# Fitting a Minibinder to an Archaeal Peroxiredoxin

An aspartate sat right beside a lysine at one edge of the site, offering a negative charge on a surface that also held valines, leucines and a phenylalanine. It belonged to the target, an archaeal peroxiredoxin, which an 81-residue minibinder approached with two helices. Every structure and binding effect described here was computed, and none was measured.

Target sequence: MGEKGISIVISTGTEEKMVMLGVLSQTAVNLGMPLRVFITGTAIPLFLKDGYTKQPVVPAGFEGFMKELREGLIKVKFQGWHELLQNSVKDGDAKVYACSLMSSALNLQKKDFDPIVEDIVGATNFMIQSAENQIIML

Starting binder: SEERKKEARAKIRRLAFFLAFEGKFGVSDEAYKYMFTRRMRIARADGISDDEFKQIAKETFKEAGANKPDLDEILDEVLKQ

Each variant was made from the best design so far, called the baseline, and compared with it.

## Where the two helices met the target

The first replacement, L15→Q, changed a leucine on the binder's first helix that rested against target N30. Predicted binding went down. Glutamine still reached N30, while binder R38 traded its contact with target G32 for a hydrogen bond to the backbone of target L31. Leucine's nonpolar surface may have packed better here, even against a polar partner.

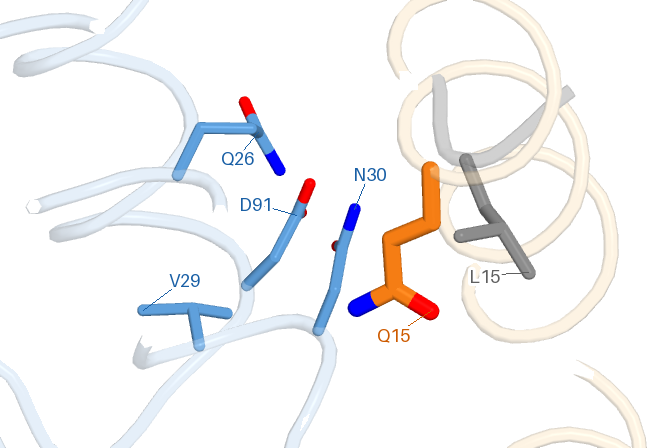
L15→Q near target Q26, V29, N30 and D91, with the old side chain gray, the new one orange and target residues blue. These views use one predicted model apiece and draw its polar contacts as dashes; only those that persist from model to model count as bonds in the text.

Farther along that helix, binder F21 lay against target V76 and F78. After F21→I, the design was predicted to bind about as before, and the baseline stayed. Isoleucine leaned on target K77 instead, suggesting that another hydrophobic side chain could find comparable packing nearby.

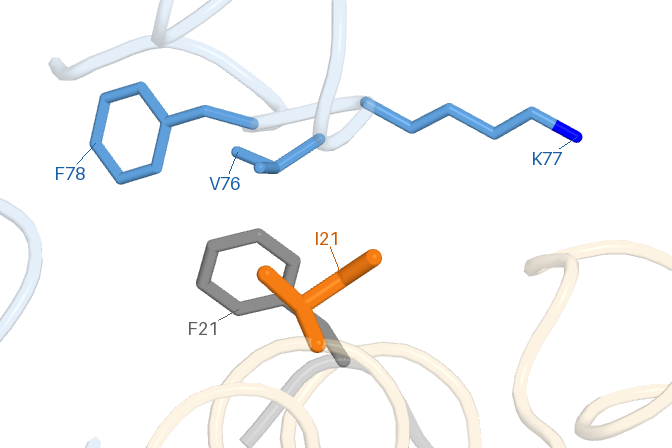
F21→I beside target V76, K77 and F78.

On the second helix, binder R38 touched target L31 and G32. With R38→H, the design ranked above the baseline in predicted binding and replaced it. Histidine kept the G32 contact, and neighboring binder R39 gained a hydrogen bond to the backbone of target D91. The shorter side chain may have let the helix settle more favorably.

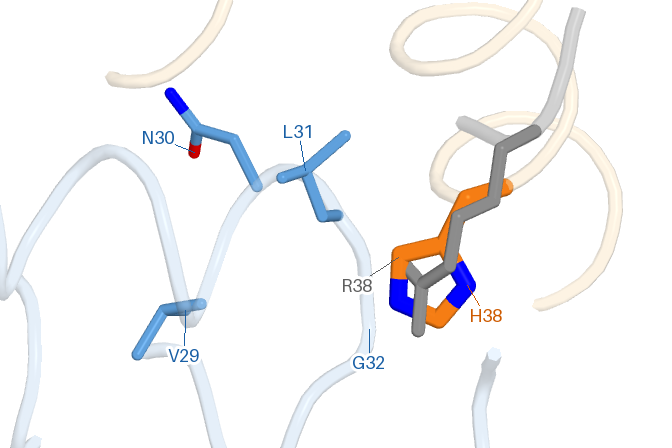
R38→H beside target V29, N30, L31 and G32.

H38→Y then replaced that histidine next to target G32. Modelled binding fell, so H38 stayed. Tyrosine touched G32 too, leaving the loss unexplained by contacts, though its larger ring may have fitted less comfortably.

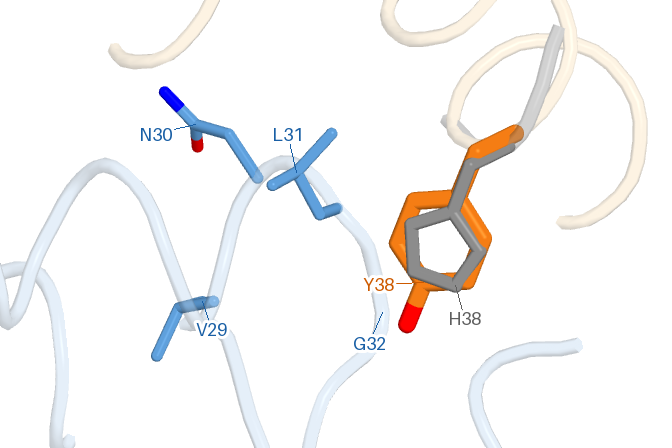
H38→Y beside target V29, N30, L31 and G32.

## The phenylalanines of the first helix

Binder F25 rested on target V76. After F25→P, the design was expected to bind far more loosely. Proline made no lasting contact with the target. It removed the aromatic surface and, lacking a backbone amide hydrogen, may also have distorted the end of the helix.

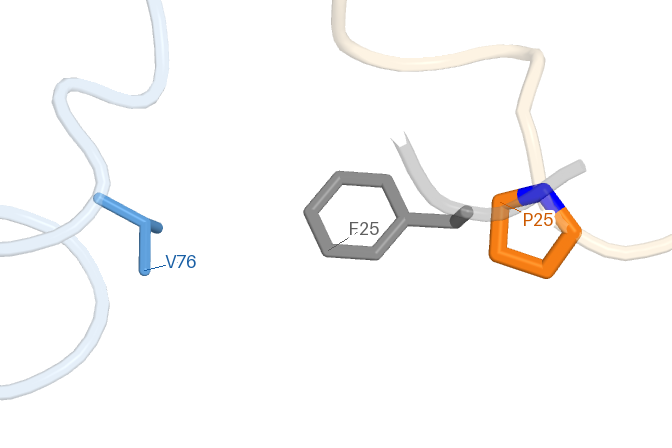
F25→P beside target V76.

Binder F18 nestled among target V23, Q26 and L84. With F18→E, predicted binding ranked far below the baseline, and the binder could not be placed reliably. The likely problem was the cost of burying a charge in a largely nonpolar patch.

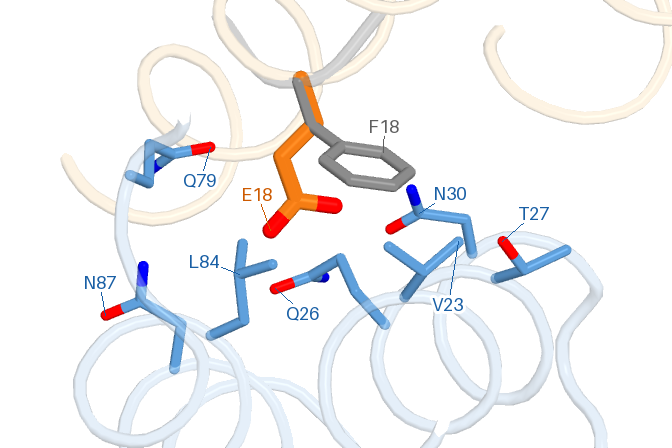
F18→E laid onto the earlier design's pose, near target V23, Q26, T27 and L84.

One variant combined F21→Q, K33→Y, Y34→K and R39→E. Binder F21 had touched target V76 and F78, K33 had no regular partner, Y34 had met target L31, and R39 had bonded to the target's D91 backbone. Predicted binding dropped sharply, with no dependable arrangement of the complex. Lost hydrophobic packing or a new acid near D91 could have contributed, but no single replacement could be blamed.

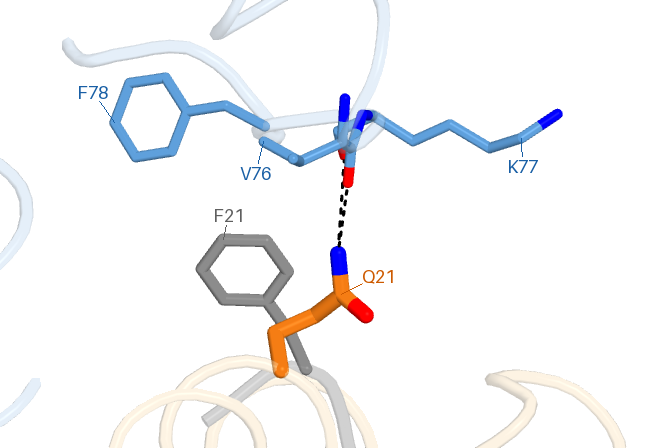
F21→Q, part of the combined variant, beside target V76, K77 and F78.

F18→L put a smaller hydrophobic residue in place of the ring that touched target V23, Q26 and L84. Afterward, the design was predicted to bind much more weakly, and its position became uncertain. Since leucine and glutamate both fared badly, this patch probably depended on the ring's size and shape as well as its hydrophobicity.

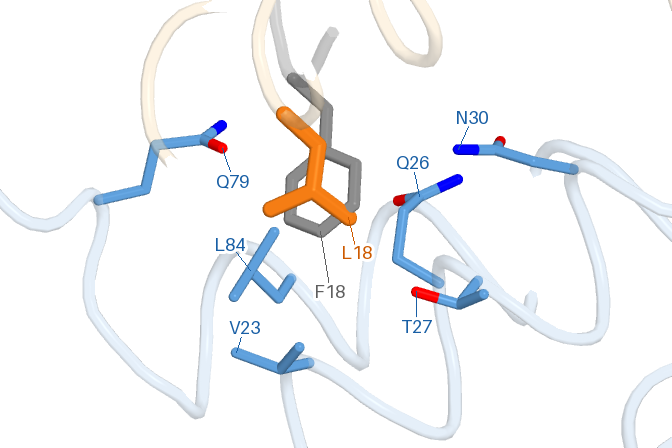
F18→L near target V23, Q26, T27 and L84.

With F21→E, an acid replaced the binder's ring against target V76 and F78. The variant ranked far below the baseline in computed binding, and no convincing complex emerged. Given that isoleucine had been tolerated, nonpolar character seemed to matter more here than aromaticity.

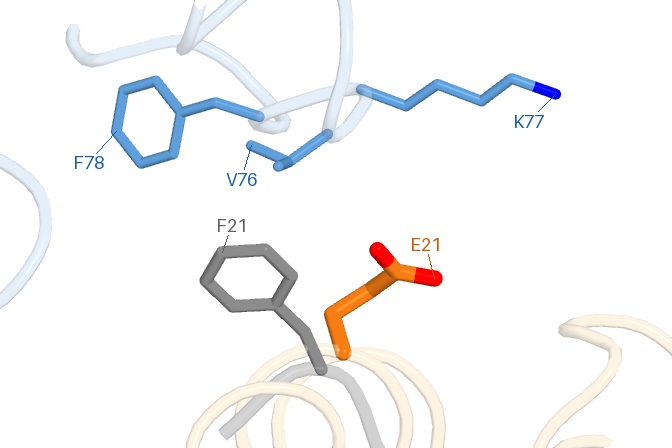
F21→E beside target V76, K77 and F78.

## Around target D91

R14→Y, L15→A, K24→Q and R39→H came together. Binder R14 had touched target N87 and formed a salt bridge with D91, close to the target's positive K90. Binder L15 had met target N30, while K24 and R39 had hydrogen-bonded to the target backbone at V76 and D91, respectively. Predicted binding fell steeply, leaving no trustworthy placement. Several polar links were at stake at once, so their effects could not be separated.

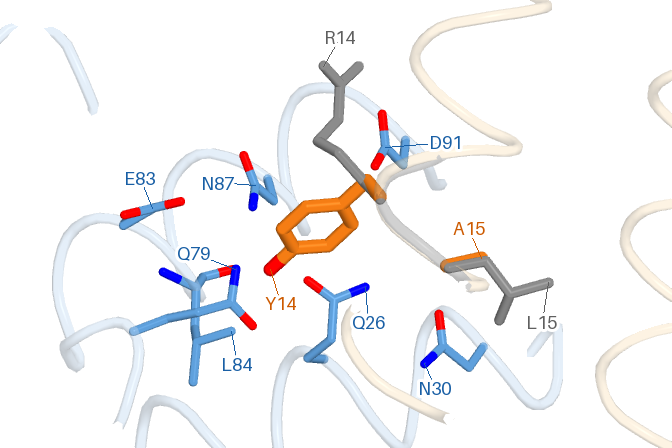
R14→Y and L15→A laid onto the earlier design's pose, near target N30, N87 and D91.

R14→K alone kept the positive charge at the binder position facing target N87 and D91. After this replacement, the design was expected to bind far more loosely, and its docking was unresolved. Charge was apparently insufficient: arginine reaches farther than lysine, and its flat guanidinium group can pair with both oxygens of a carboxylate.

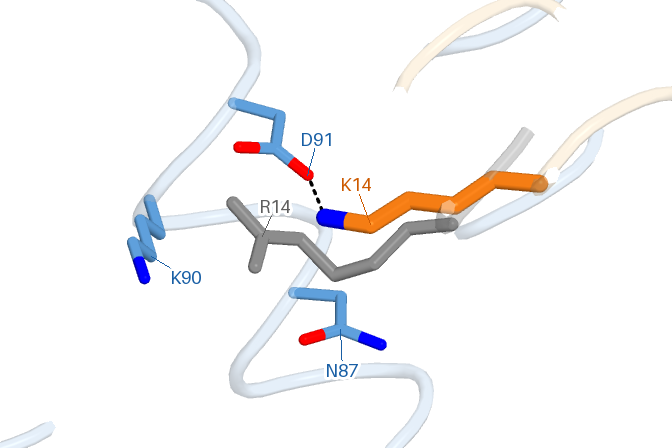
R14→K beside target N87, K90 and D91.

## Along the target helix from V23 to L31

Binder Y34 lay against target L31. With Y34→K on its own, predicted binding ranked above the baseline, and the lysine was carried forward. It only grazed L31, but binder H38 now packed there, while binder F18 lost contact with target V23. Removing the bulky ring may have let the second helix reseat. The same replacement had been in an earlier losing combination, showing how a group can hide a useful change.

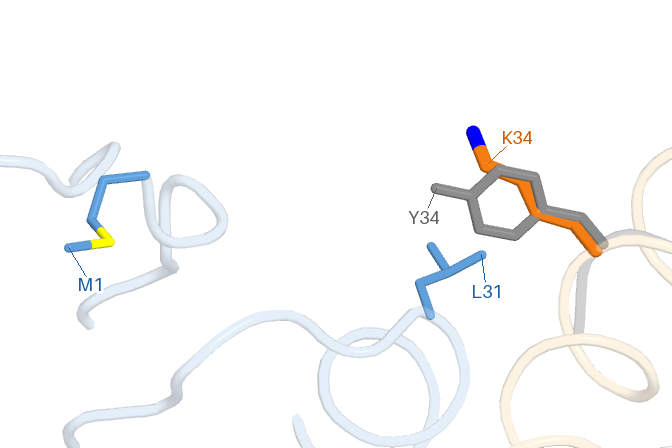
Y34→K beside target M1 and L31.

E22→Y replaced a first-helix glutamate that only brushed target V23. Modelled binding rose, making this the new baseline. Tyrosine packed against V23, and binder F18 gained contact with target T27. An uncharged ring plausibly suited the valine better than a carboxylate had.

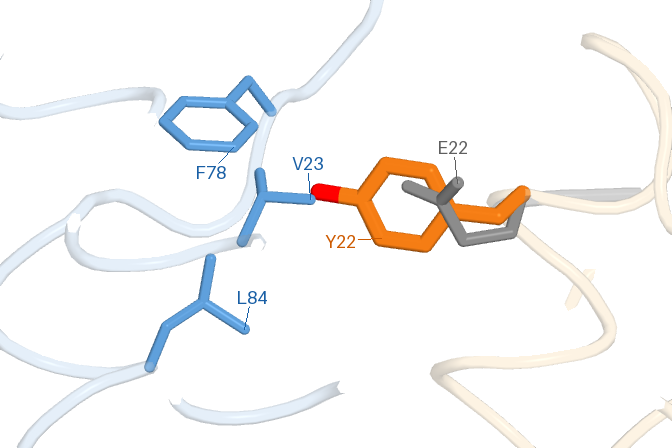
E22→Y near target V23, F78 and L84.

The next variant joined R14→K, Y22→H, K24→T and M35→R. On the target, R14 had engaged N87 and D91, Y22 had covered V23, K24 had skimmed V76, and M35 had touched N30 and L31. After these replacements, predicted binding was far weaker, with no reliable bound arrangement. R14→K had been very damaging alone and might have sufficed, so little could be concluded about the others.

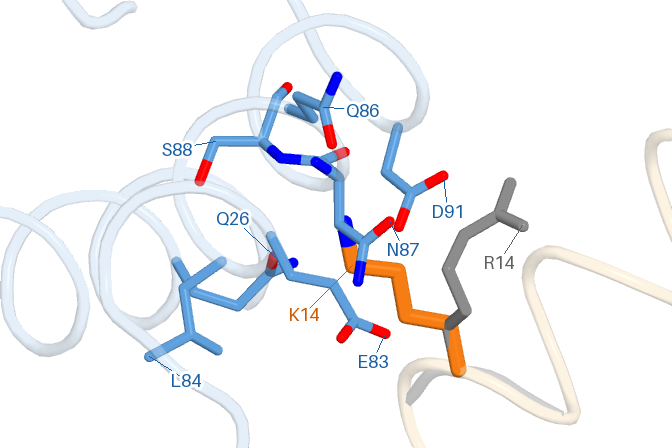
R14→K in the combined variant, laid onto the earlier design's pose near target L84, N87 and D91.

M35→F changed only the second-helix methionine lying against target N30 and L31. With it, the design ranked below the baseline in predicted binding. Phenylalanine kept those partners and added target T27, so wider contact did not mean a better fit. Perhaps flexible methionine followed this surface more easily than a rigid ring.

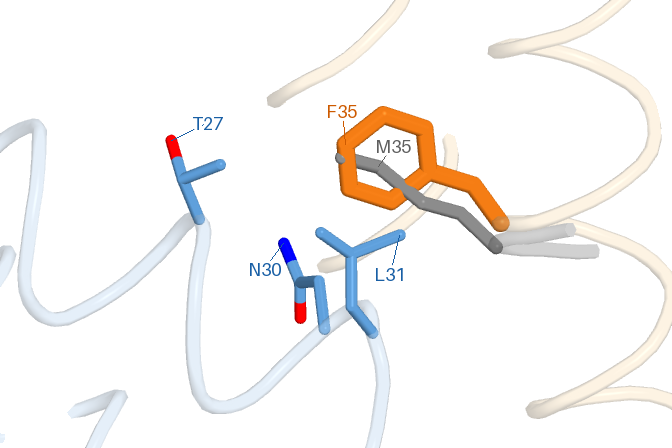
M35→F beside target T27, N30 and L31.

## The flanks at target D91 and V76

R14→E reversed the charge of the binder residue that touched target N87 and paired with D91. Computed binding went far down. The salt bridge gave way to two negative charges close together, and binder R39 lost its hydrogen bond to the D91 backbone. Repulsion probably compounded the loss of arginine's geometry.

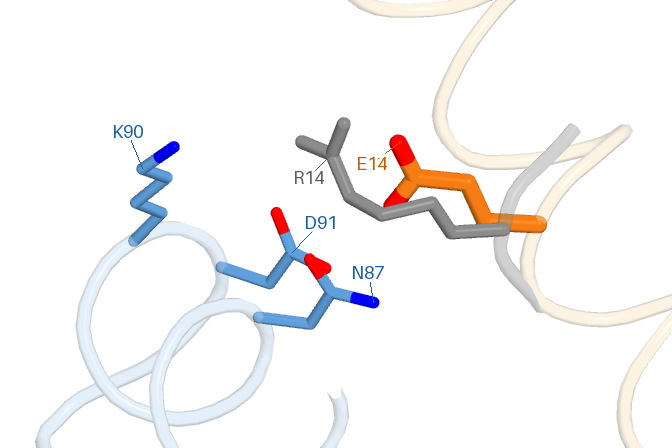
R14→E beside target N87, K90 and D91.

Another variant combined F17→E, Y22→M, K24→R and S28→T. Binder F17 had rested on target Q79 and Y22 on target V23, while K24 had only skimmed target V76 and the loop residue S28 had no consistent partner. After these replacements, the design was predicted to bind more tightly, and all four were kept.

Binder R24 packed against V76 and hydrogen-bonded to its backbone. M22 just brushed V23, E17 and T28 made no lasting target contact, and binder F21 lost a contact with target K77. The arginine's interactions offered a plausible explanation, but no variant isolated them.

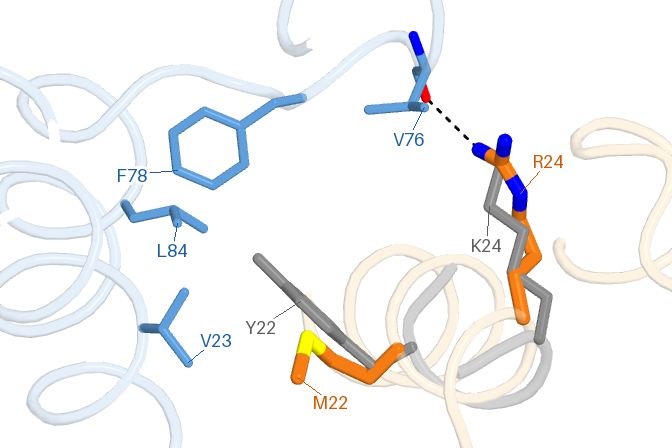
Y22→M and K24→R near target V23, V76, F78 and L84.

## The interface as a whole

That last variant was the best overall, with a confidently modelled interface and far better predicted binding than the start. It carried F17→E, E22→M, K24→R, S28→T, Y34→K and R38→H.

Final binder: SEERKKEARAKIRRLAEFLAFMGRFGVTDEAYKKMFTHRMRIARADGISDDEFKQIAKETFKEAGANKPDLDEILDEVLKQ

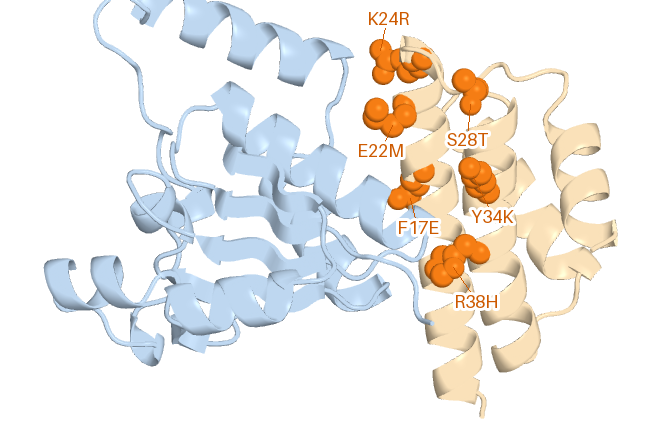
The final complex, with the target pale blue, the binder pale orange and side chains that differ from the start as orange spheres.

On the binder's first helix, the predictions favored arginine at 14 for target D91, phenylalanine at 18 against target Q26, T27 and L84, and a hydrophobic residue at 21 near target V76 and F78. They preferred leucine to glutamine at 15 and phenylalanine to proline at 25. Arginine at 24 reached the target backbone, though its support came only from a combined variant.

On the second helix, they favored lysine over tyrosine at 34, with flexible methionine at 35 and compact histidine at 38 covering target N30 and L31, and R39 reaching the D91 backbone. The choices they argued against were bulkier rings at binder positions 35 and 38, acids at 14, 18 and 21, proline at 25, and even the mild-looking replacements R14→K and F18→L.